The target is a DUF6957 domain-containing protein from Pseudomonas.

Target sequence: MTMELLPFFEMISLEGQSMAGASSRAASAIEQKLRASGKPWCAVSGWVLIDMVSPDGAVPLPEPMLPMIMYAHHVQIDNSHRLRGGDSVMSGFATSYNQDGVFETAGTIYILMGRGFRKEADASVVRAAQLRLSDTTLTS

Starting minibinder sequence: DSKKEKKLEKNFLKFMGAYNEFILEIIEFFDSGISPKEAKKEARKQYNKLLKEMDKLFPDEDNSELYEKIRGRLNKDYKNFVDKLKELEEEEEQ

Modelled complex:
Amino acid sequence: MTMELLPFFEMISLEGQSMAGASSRAASAIEQKLRASGKPWCAVSGWVLIDMVSPDGAVPLPEPMLPMIMYAHHVQIDNSHRLRGGDSVMSGFATSYNQDGVFETAGTIYILMGRGFRKEADASVVRAAQLRLSDTTLTS
Amino acid sequence: DSKKEKKLEKNFLKFMGAYNEFILEIIEFFDSGISPKEAKKEARKQYNKLLKEMDKLFPDEDNSELYEKIRGRLNKDYKNFVDKLKELEEEEEQ
């Protein structure tokens, strides 16, 4: 339990490879399409994509999951109304991600607003953060 | 021990709320229409507020490694943003 706070803080910092996301107009178009799908979706900003890595190089996940998560410092809109505006969020593992700013997990589609970052983090840090955030109130 | 660790974690999560607000202001500057000069003034205000919140939530120097790493990151985030704003001001003056 000690030291997990510093690795987590470093994992969610906004640095790494600069990434483009959705403009406000593109996001509105995506939102309109997603309303018809019935799947929960969330528009976020201040986001970072985190590629999960391990010293032995393998991160076994069931298909179709990818070893990638997303953290966003700010939730702008959440159509499920589970998150308030201003909340932060950590996603589950991606099932798909595209360059139009759509990050999909099994339960939720995240619209990645504006610019963000992409970096790596150790699998142990990612797993510990997921466990802790599922058990606690998010920071906002 | 376990109680101290849980309290530290609770205070860290509170700090993360303030940190997220600071980061949001940086991100939204570029869509806001605010001048670089006004943005620097607001960023300084928010940075100072964040440092005060940090000292309030982490009063125990026994966690000095965590504190120092977080404080260093905040300073880096703030300086990087201010430096970017200075670049934008200089481009406008030319």
């Amino acid at each position: 339990m000690t030291m997990e706070l510093l690795p987590f803080f470093e994992m969610i910092s906004l640095e790494g490879q600069s990434m483009a996301g959705a403009s406000s107009r593109a996001a509105s178009a995506i939102e309109q399409k997603l309303r018809a799908s019935g799947k929960p979706w969330c528009a976020v900003s201040g986001w970072v994509l985190i590629d999960m890595v391990s010293p032995d190089g393998a991160v076994p996940l069931p298909e179709p999951m990818l070893p990638m998560i997303m953290y966003a410092h700010h939730v702008q809109i959440d159509n499920s109304h589970r998150l308030r505006g201003g909340d932060s969020v950590m996603s589950g593992f991606a099932t798909s991600y595209n360059q139009d700013g759509v990050f999909e997990t099994a339960g939720t589609i995240y619209i990645l607003m504006g610019r963000g970052f992409r970096k790596e983090a150790d699998a142990s840090v990612v797993r510990a953060a997921q466990l802790r955030l599922s058990d606690t109130t998010l920071t906002s | 021990d376990s109680k101290k660790e849980k309290k530290l974690e609770k205070n860290f999560l509170k700090f993360m709320g303030a940190y997220n607000e600071f980061i949001l202001e940086i991100i939204e500057f570029f869509d806001s229409g605010i001048s670089p000069k006004e943005a620097k003034k607001e960023a300084r205000k928010q940075y100072n507020k964040l440092l005060k919140e940090m000292d309030k939530l982490f009063p125990d120097e026994d966690n000095s490694e965590l504190y120092e790493k977080i404080r260093g990151r905040l300073n880096k985030d703030y300086k990087n943003f201010v430096d970017k704003l200075k670049e934008l001001e200089e481009e406008e003056e030319q």

All structures and binding outcomes described here are computed predictions, not measurements.

## Candidate 1

The starting design, our first parent, receives aspartate in place of Glu9 and arginine in place of Asn20, both in helix 1. Glu9 touches target Leu5 and forms a salt bridge with target Arg132; Asn20 hydrogen-bonds to target His73. Following these mutations, the target is predicted to be bound worse than by the parent, which stays.

The binder shifts. Asp9 keeps the salt bridge but loses Leu5, and Arg20 lies against target His73 and Asp87 without the hydrogen bond. Either loss could be responsible.

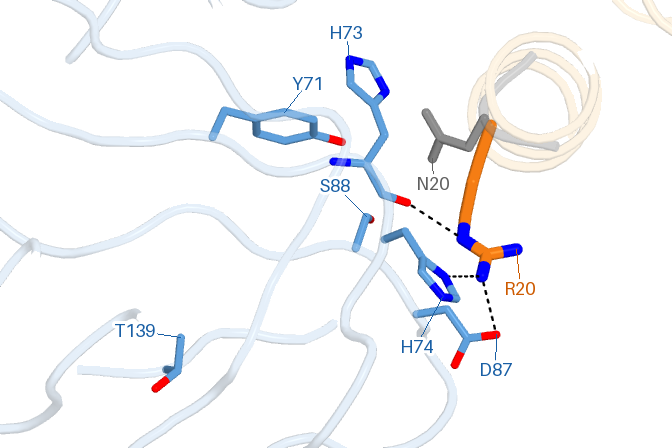
Arginine (new, orange) in place of Asn20 (old, gray), with target residues including Tyr71, His73 and Asp87 in blue. Each close-up shows one of several predicted models, with close polar atoms joined by dashes; the text counts only contacts that most of the models share.

## Candidate 2

This candidate has isoleucine in place of Met16, a helix 1 residue resting on target Phe9 and Ile12. In terms of predicted binding, it improves on the parent and becomes the new one.

Ile16 keeps both contacts and adds target Leu138, while binder Phe12 reaches target Met3. A branched, less flexible side chain probably fits this hydrophobic patch more snugly.

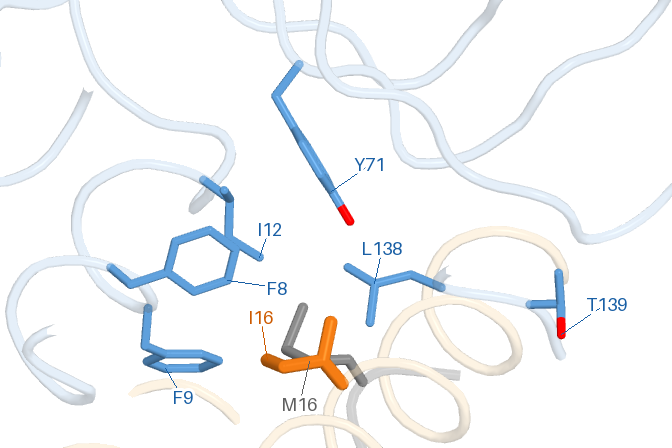
Isoleucine in place of Met16, near target Phe8, Phe9, Ile12 and Leu138.

## Candidate 3

Helix 1 takes valine in place of Leu13, which touches target Leu138, and isoleucine in place of Tyr19, which touches target Phe9 and His73. Put simply, the binder is expected to stick far less tightly, and the parent stays.

No reliable complex emerges. Both replacements are smaller and may leave gaps, but their effects cannot be separated.

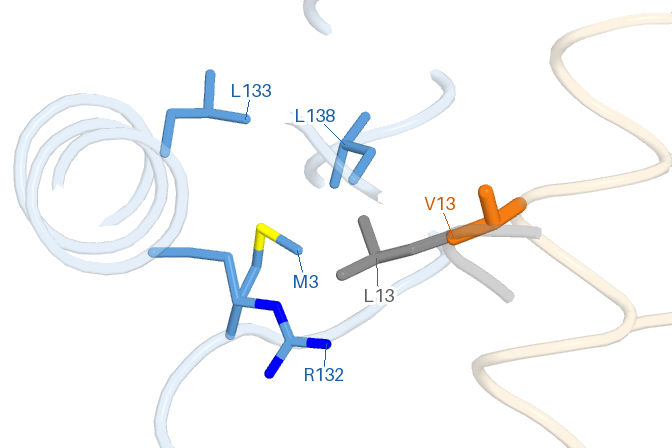
Valine in place of Leu13, with target Met3, Arg132, Leu133 and Leu138.

## Candidate 4

Here helix 1 has phenylalanine in place of Leu8, aspartate in place of Glu9, isoleucine in place of Phe12 and methionine in place of Leu13. On the target, Leu8 touches Leu5; Glu9 meets Leu5 and Arg132; Phe12 nestles among Met3, Leu5, Phe8 and Phe9; and Leu13 touches Leu138. With these mutations, the target is predicted to be bound far worse than by the parent, which stays.

In a shifted complex, binder Phe8 meets target Met1, Asp9 keeps only its salt bridge, and Met13 moves to target Leu133 and Thr136. Ile12 merely grazes target Met3 and Leu5. Losing the ring from this hydrophobic cluster is one plausible cause.

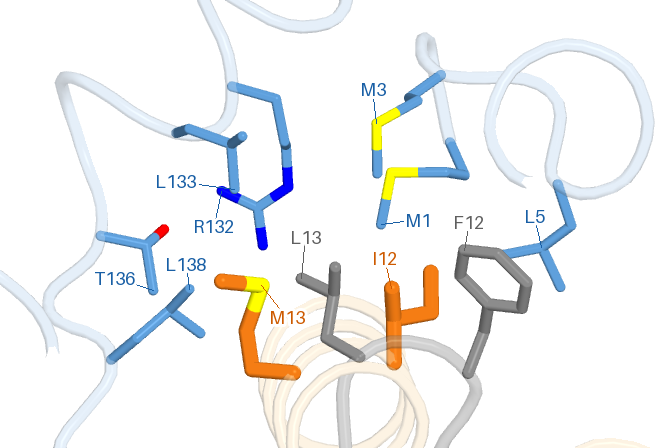
Isoleucine in place of Phe12 and methionine in place of Leu13, near target Met3, Leu5, Leu133 and Thr136.

## Candidate 5

The mutations are tyrosine in place of Asn20 and phenylalanine in place of Leu66. In this parent, Asn20 hydrogen-bonds to target Tyr71, His73 and Ser88, while Leu66, in helix 3, rests on target Leu5 and Leu6. For predicted binding, this is a large step backward, and neither mutation is kept.

The binder moves, Tyr20 trades the hydrogen bonds for packing against target Leu14, His73 and His74, and Phe66 loses Leu6. The ring may be too bulky for the polar site.

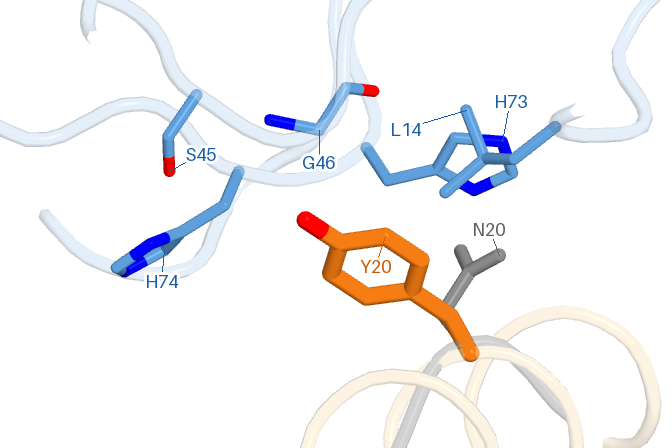
Tyrosine in place of Asn20, with the old binder overlaid on the new pose, near target Leu14, His73 and His74.

## Candidate 6

This candidate puts phenylalanine in place of Tyr19, the neighbor of target Phe9 and His73, and phenylalanine in place of Glu65, which brushes target Leu6 from helix 3. The pair is expected to make the binder stick less tightly, so the parent stays.

Both new rings keep the old contacts. Binder Ile23 gains target Leu14, but Glu9, Phe12 and Leu13 each lose a target contact. The contacts at the mutated positions do not explain the result.

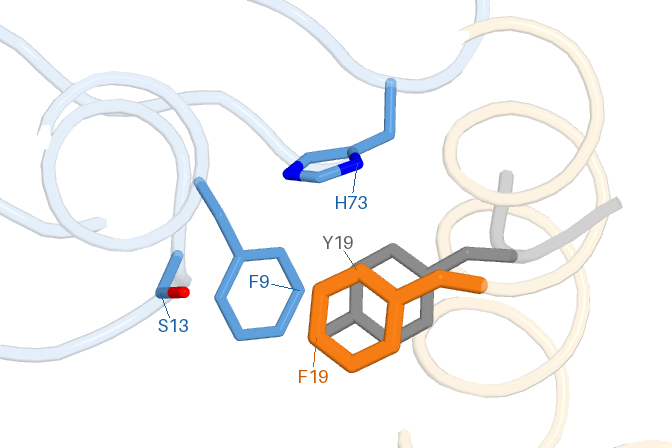
Phenylalanine in place of Tyr19, beside target Phe9, Ser13 and His73.

## Candidate 7

The binder receives leucine in place of Phe12, lysine in place of Asn20, alanine in place of Lys69 and histidine in place of Lys76. Phe12 fills the hydrophobic cluster and Asn20 the polar site; in helix 3, Lys69 touches target Leu6 and Lys76 pairs with target Glu15. After these mutations, the target is predicted to be bound far worse, and the parent stays.

No dependable binding arrangement is found. So many interactions are disturbed together that no single mutation can be blamed.

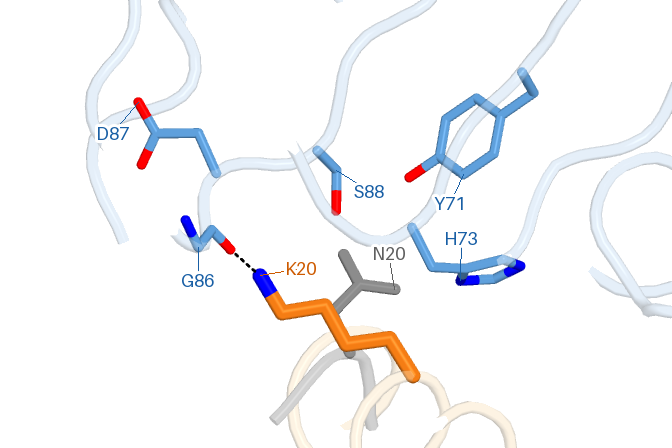
Lysine in place of Asn20, with target Tyr71, His73, Asp87 and Ser88.

## Candidate 8

The sole mutation is valine in place of Phe15, a helix 1 residue that only skims target Phe9. In predicted binding, it is a large step backward from the parent and is dropped.

Val15 does contact Phe9, but the binder shifts, its Leu8 and Glu9 leave target Leu5, and the salt bridge to target Arg132 breaks. The ring may help position helix 1 despite its slight direct contact.

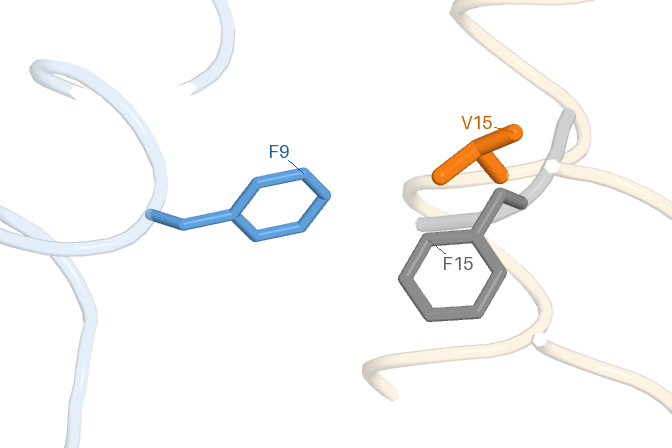
Valine in place of Phe15, beside target Phe9.

## Candidate 9

Next comes aspartate in place of Asn20, the hydrogen-bonding partner of target Tyr71, His73 and Ser88. Simply put, it is expected to loosen the binder's grip, and the parent stays.

Asp20 preserves these bonds, and its packing moves from His73 to Ser88. Binder Leu8 and Glu9 lose target Leu5, and Phe12 loses target Phe9. Aspartate seems to fit locally, so the cost may lie in these distant changes.

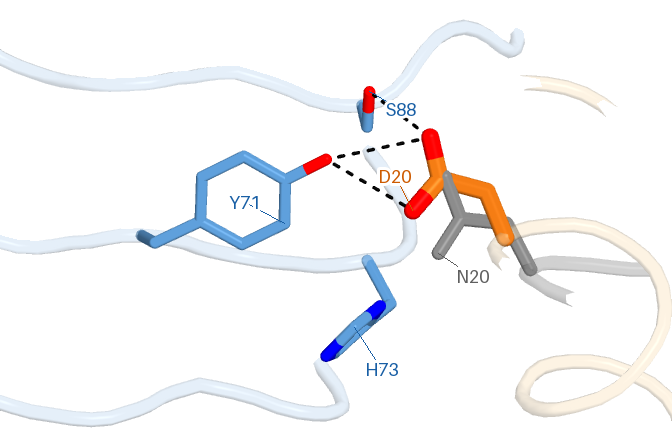
Aspartate in place of Asn20, among target Tyr71, His73 and Ser88.

## Candidate 10

Helix 1 takes leucine in place of Ile27, which lies against target Ser45. Following this mutation, the target is predicted to be bound about as well as by the parent, which stays.

Leu27 lightly brushes target Ser45 and Gly46. This peripheral position appears to tolerate either shape.

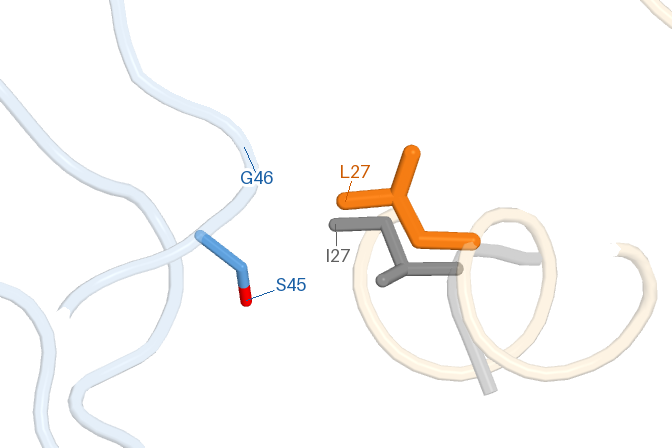
Leucine in place of Ile27, near target Ser45 and Gly46.

## Candidate 11

Helix 3 receives glycine in place of Leu66, which covers target Leu5 and Leu6, and valine in place of Ile70, which touches target Phe9. In terms of modelled binding, this is a step backward, and the parent stays.

Gly66 makes no lasting contact, and as the binder shifts, Val70 moves from Phe9 to Leu5 and Leu6. The smaller residues probably cover the target helix less well, and glycine may also destabilize helix 3.

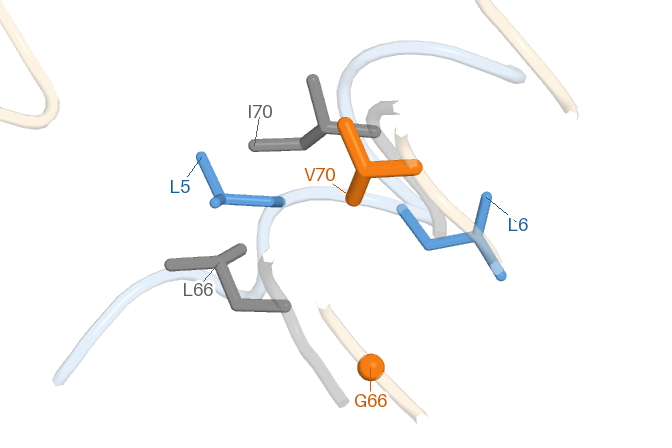
Glycine in place of Leu66 and valine in place of Ile70, with the old binder overlaid on the new pose, near target Leu5 and Leu6.

## Candidate 12

This candidate has valine in place of Ile23, which touches target His73, and lysine in place of Asn80, a helix 3 residue with no regular target partner. Together they are expected to make the binder stick more tightly, and both are carried forward.

Val23 keeps His73 and adds target Leu14, while Lys80 forms a salt bridge with target Glu15. Binder Leu74 also reaches target Phe9. Closer packing, charge pairing or both could explain the gain.

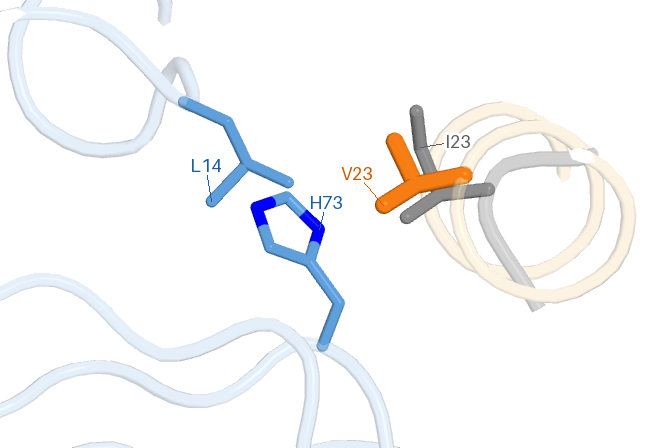
Valine in place of Ile23, beside target Leu14 and His73.

## Candidate 13

The mutations are aspartate in place of Asn20, valine in place of Leu24, leucine in place of Phe29 and leucine in place of Phe81. Asn20 occupies the polar site and Leu24 touches target His74; neither phenylalanine steadily contacts the target. Following these mutations, the target is predicted to be bound better, and this becomes the parent.

Asp20 retains the hydrogen bonds, Val24 retains His74, and both leucines stay off the target. The contacts do not explain the gain. Aspartate alone was unfavorable in the previous parent, so its effect may depend on context, or the other mutations may outweigh it.

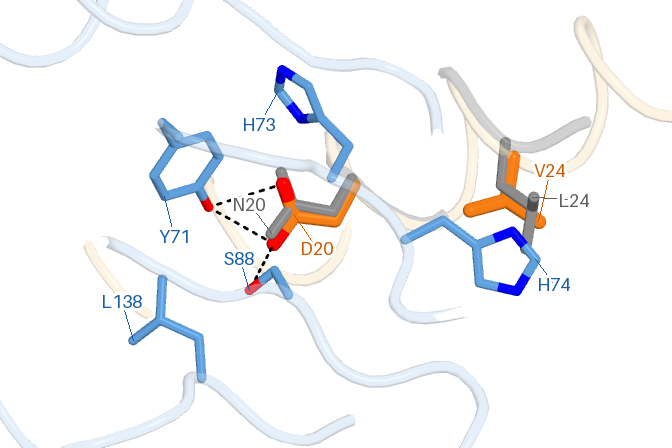
Aspartate in place of Asn20 and valine in place of Leu24, near target Tyr71, His73, His74 and Ser88.

## Candidate 14

Helix 3 takes aspartate in place of Leu88, which has no lasting target contact. In terms of predicted binding, this is neither a clear gain nor a loss, and the parent stays.

Asp88 also lies away from the target, which probably explains the indifference.

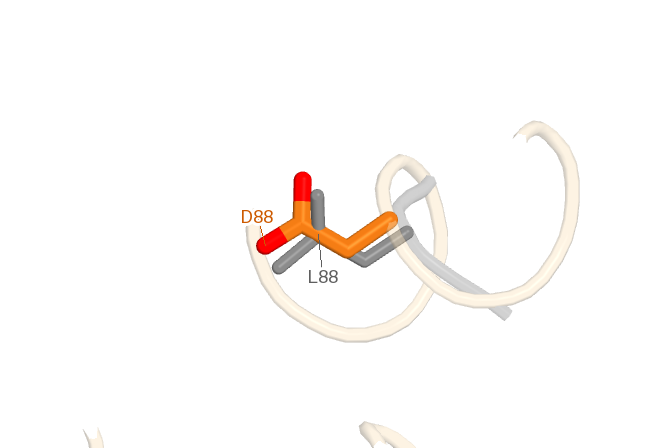
Aspartate in place of Leu88, with no target residue close enough to draw.

## Candidate 15

Here the binder has leucine in place of Asp20, the partner of target Tyr71, His73 and Ser88, and glutamine in place of Glu21, which grazes target Ser140. Put simply, it is expected to stick far less tightly, and the parent stays.

No trustworthy complex is obtained. Leucine's side chain cannot form hydrogen bonds, making it the likelier cause, although it is not tested alone.

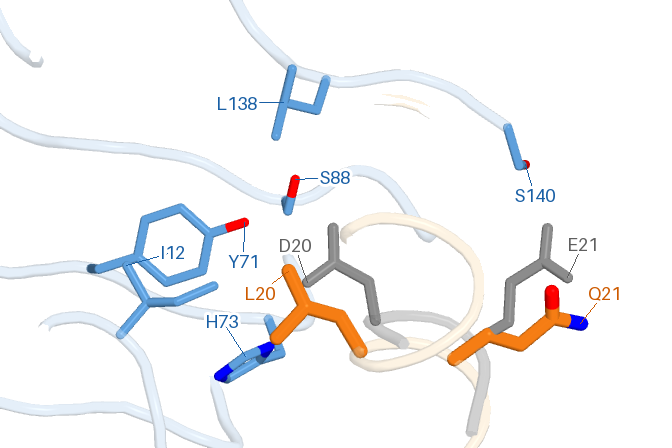
Leucine in place of Asp20 and glutamine in place of Glu21, overlaid on the earlier design's pose, near target Tyr71, His73, Ser88 and Ser140.

## Candidate 16

The binder receives leucine in place of Asp1, which makes no steady target contact, and isoleucine in place of Arg73. From helix 3, Arg73 touches target Phe9, hydrogen-bonds to target Ser13 and pairs with target Glu15. With these mutations, the target is predicted to be bound better than by the parent, and both are kept.

Leu1 stays clear of the target, and Ile73 keeps only Phe9. Binder Tyr19, however, now packs against target Ser13 and hydrogen-bonds to the backbone of target Leu14, and Ile27 regains target Ser45. Removing the long arginine may let Tyr19 settle in, though neither mutation is isolated.

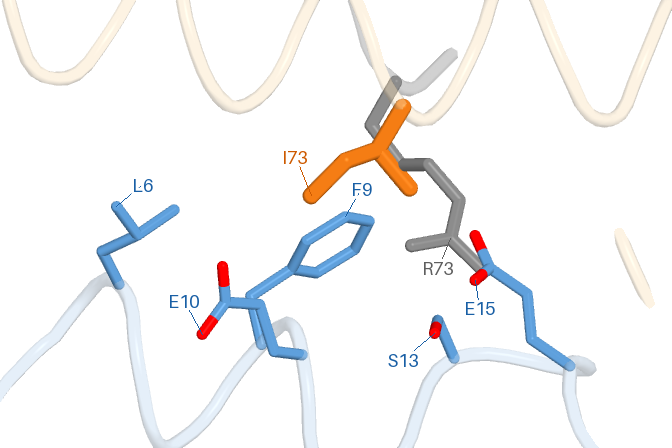
Isoleucine in place of Arg73, near target Phe9, Ser13 and Glu15.

## Candidate 17

This candidate has tyrosine in place of Phe12, which sits among target Met3, Leu5, Phe8 and Phe9. For predicted binding, it is a large step backward from the parent and is dropped.

Tyr12 hydrogen-bonds to the target backbone at Leu5 and Phe9 but no longer packs against Met3 or Phe9. The new bonds probably fail to repay the cost of burying a hydroxyl and disturbing the cluster.

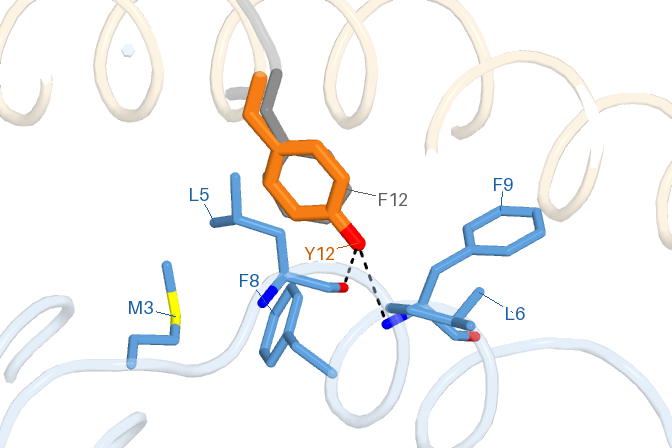
Tyrosine in place of Phe12, among target Met3, Leu5, Phe8 and Phe9.

## What the target wants

The best design is candidate 16, which forms a confidently modelled complex and is predicted to bind far better than the starting design.

Final sequence: LSKKEKKLEKNFLKFIGAYDEFVVEIIELFDSGISPKEAKKEARKQYNKLLKEMDKLFPDEDNSELYEKIRGILNKDYKKLVDKLKELEEEEEQ

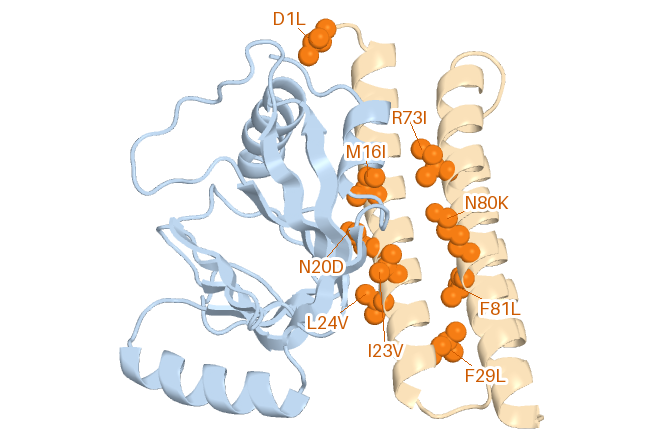
The final complex, with the target pale blue, the binder pale orange and side chains that differ from the start as orange spheres.

The predictions favor hydrophobic cover for the target surface running from Met3 to Ile12. On binder helix 1, that means phenylalanine at 12 and 15, isoleucine at 16, and tyrosine at 19, which also bonds to the backbone of target Leu14. Helix 3 completes the cover with Leu66, Ile70, Ile73 and Leu74.

At binder position 20, they favor a short polar side chain, asparagine or aspartate, that hydrogen-bonds to target Tyr71, His73 and Ser88. Valines at 23 and 24 fit beside target His73 and His74. Binder Glu9 and Lys76 supply salt bridges to target Arg132 and Glu15, although the one from Lys80 does not persist in the final model.

The predictions argue against adding a hydroxyl at binder position 12 or shrinking the ring at 15. Less directly, since these mutations come with others, they discourage aliphatic residues at 12 and 19, long, bulky or nonpolar residues at 20, and trimming 66 and 70 together.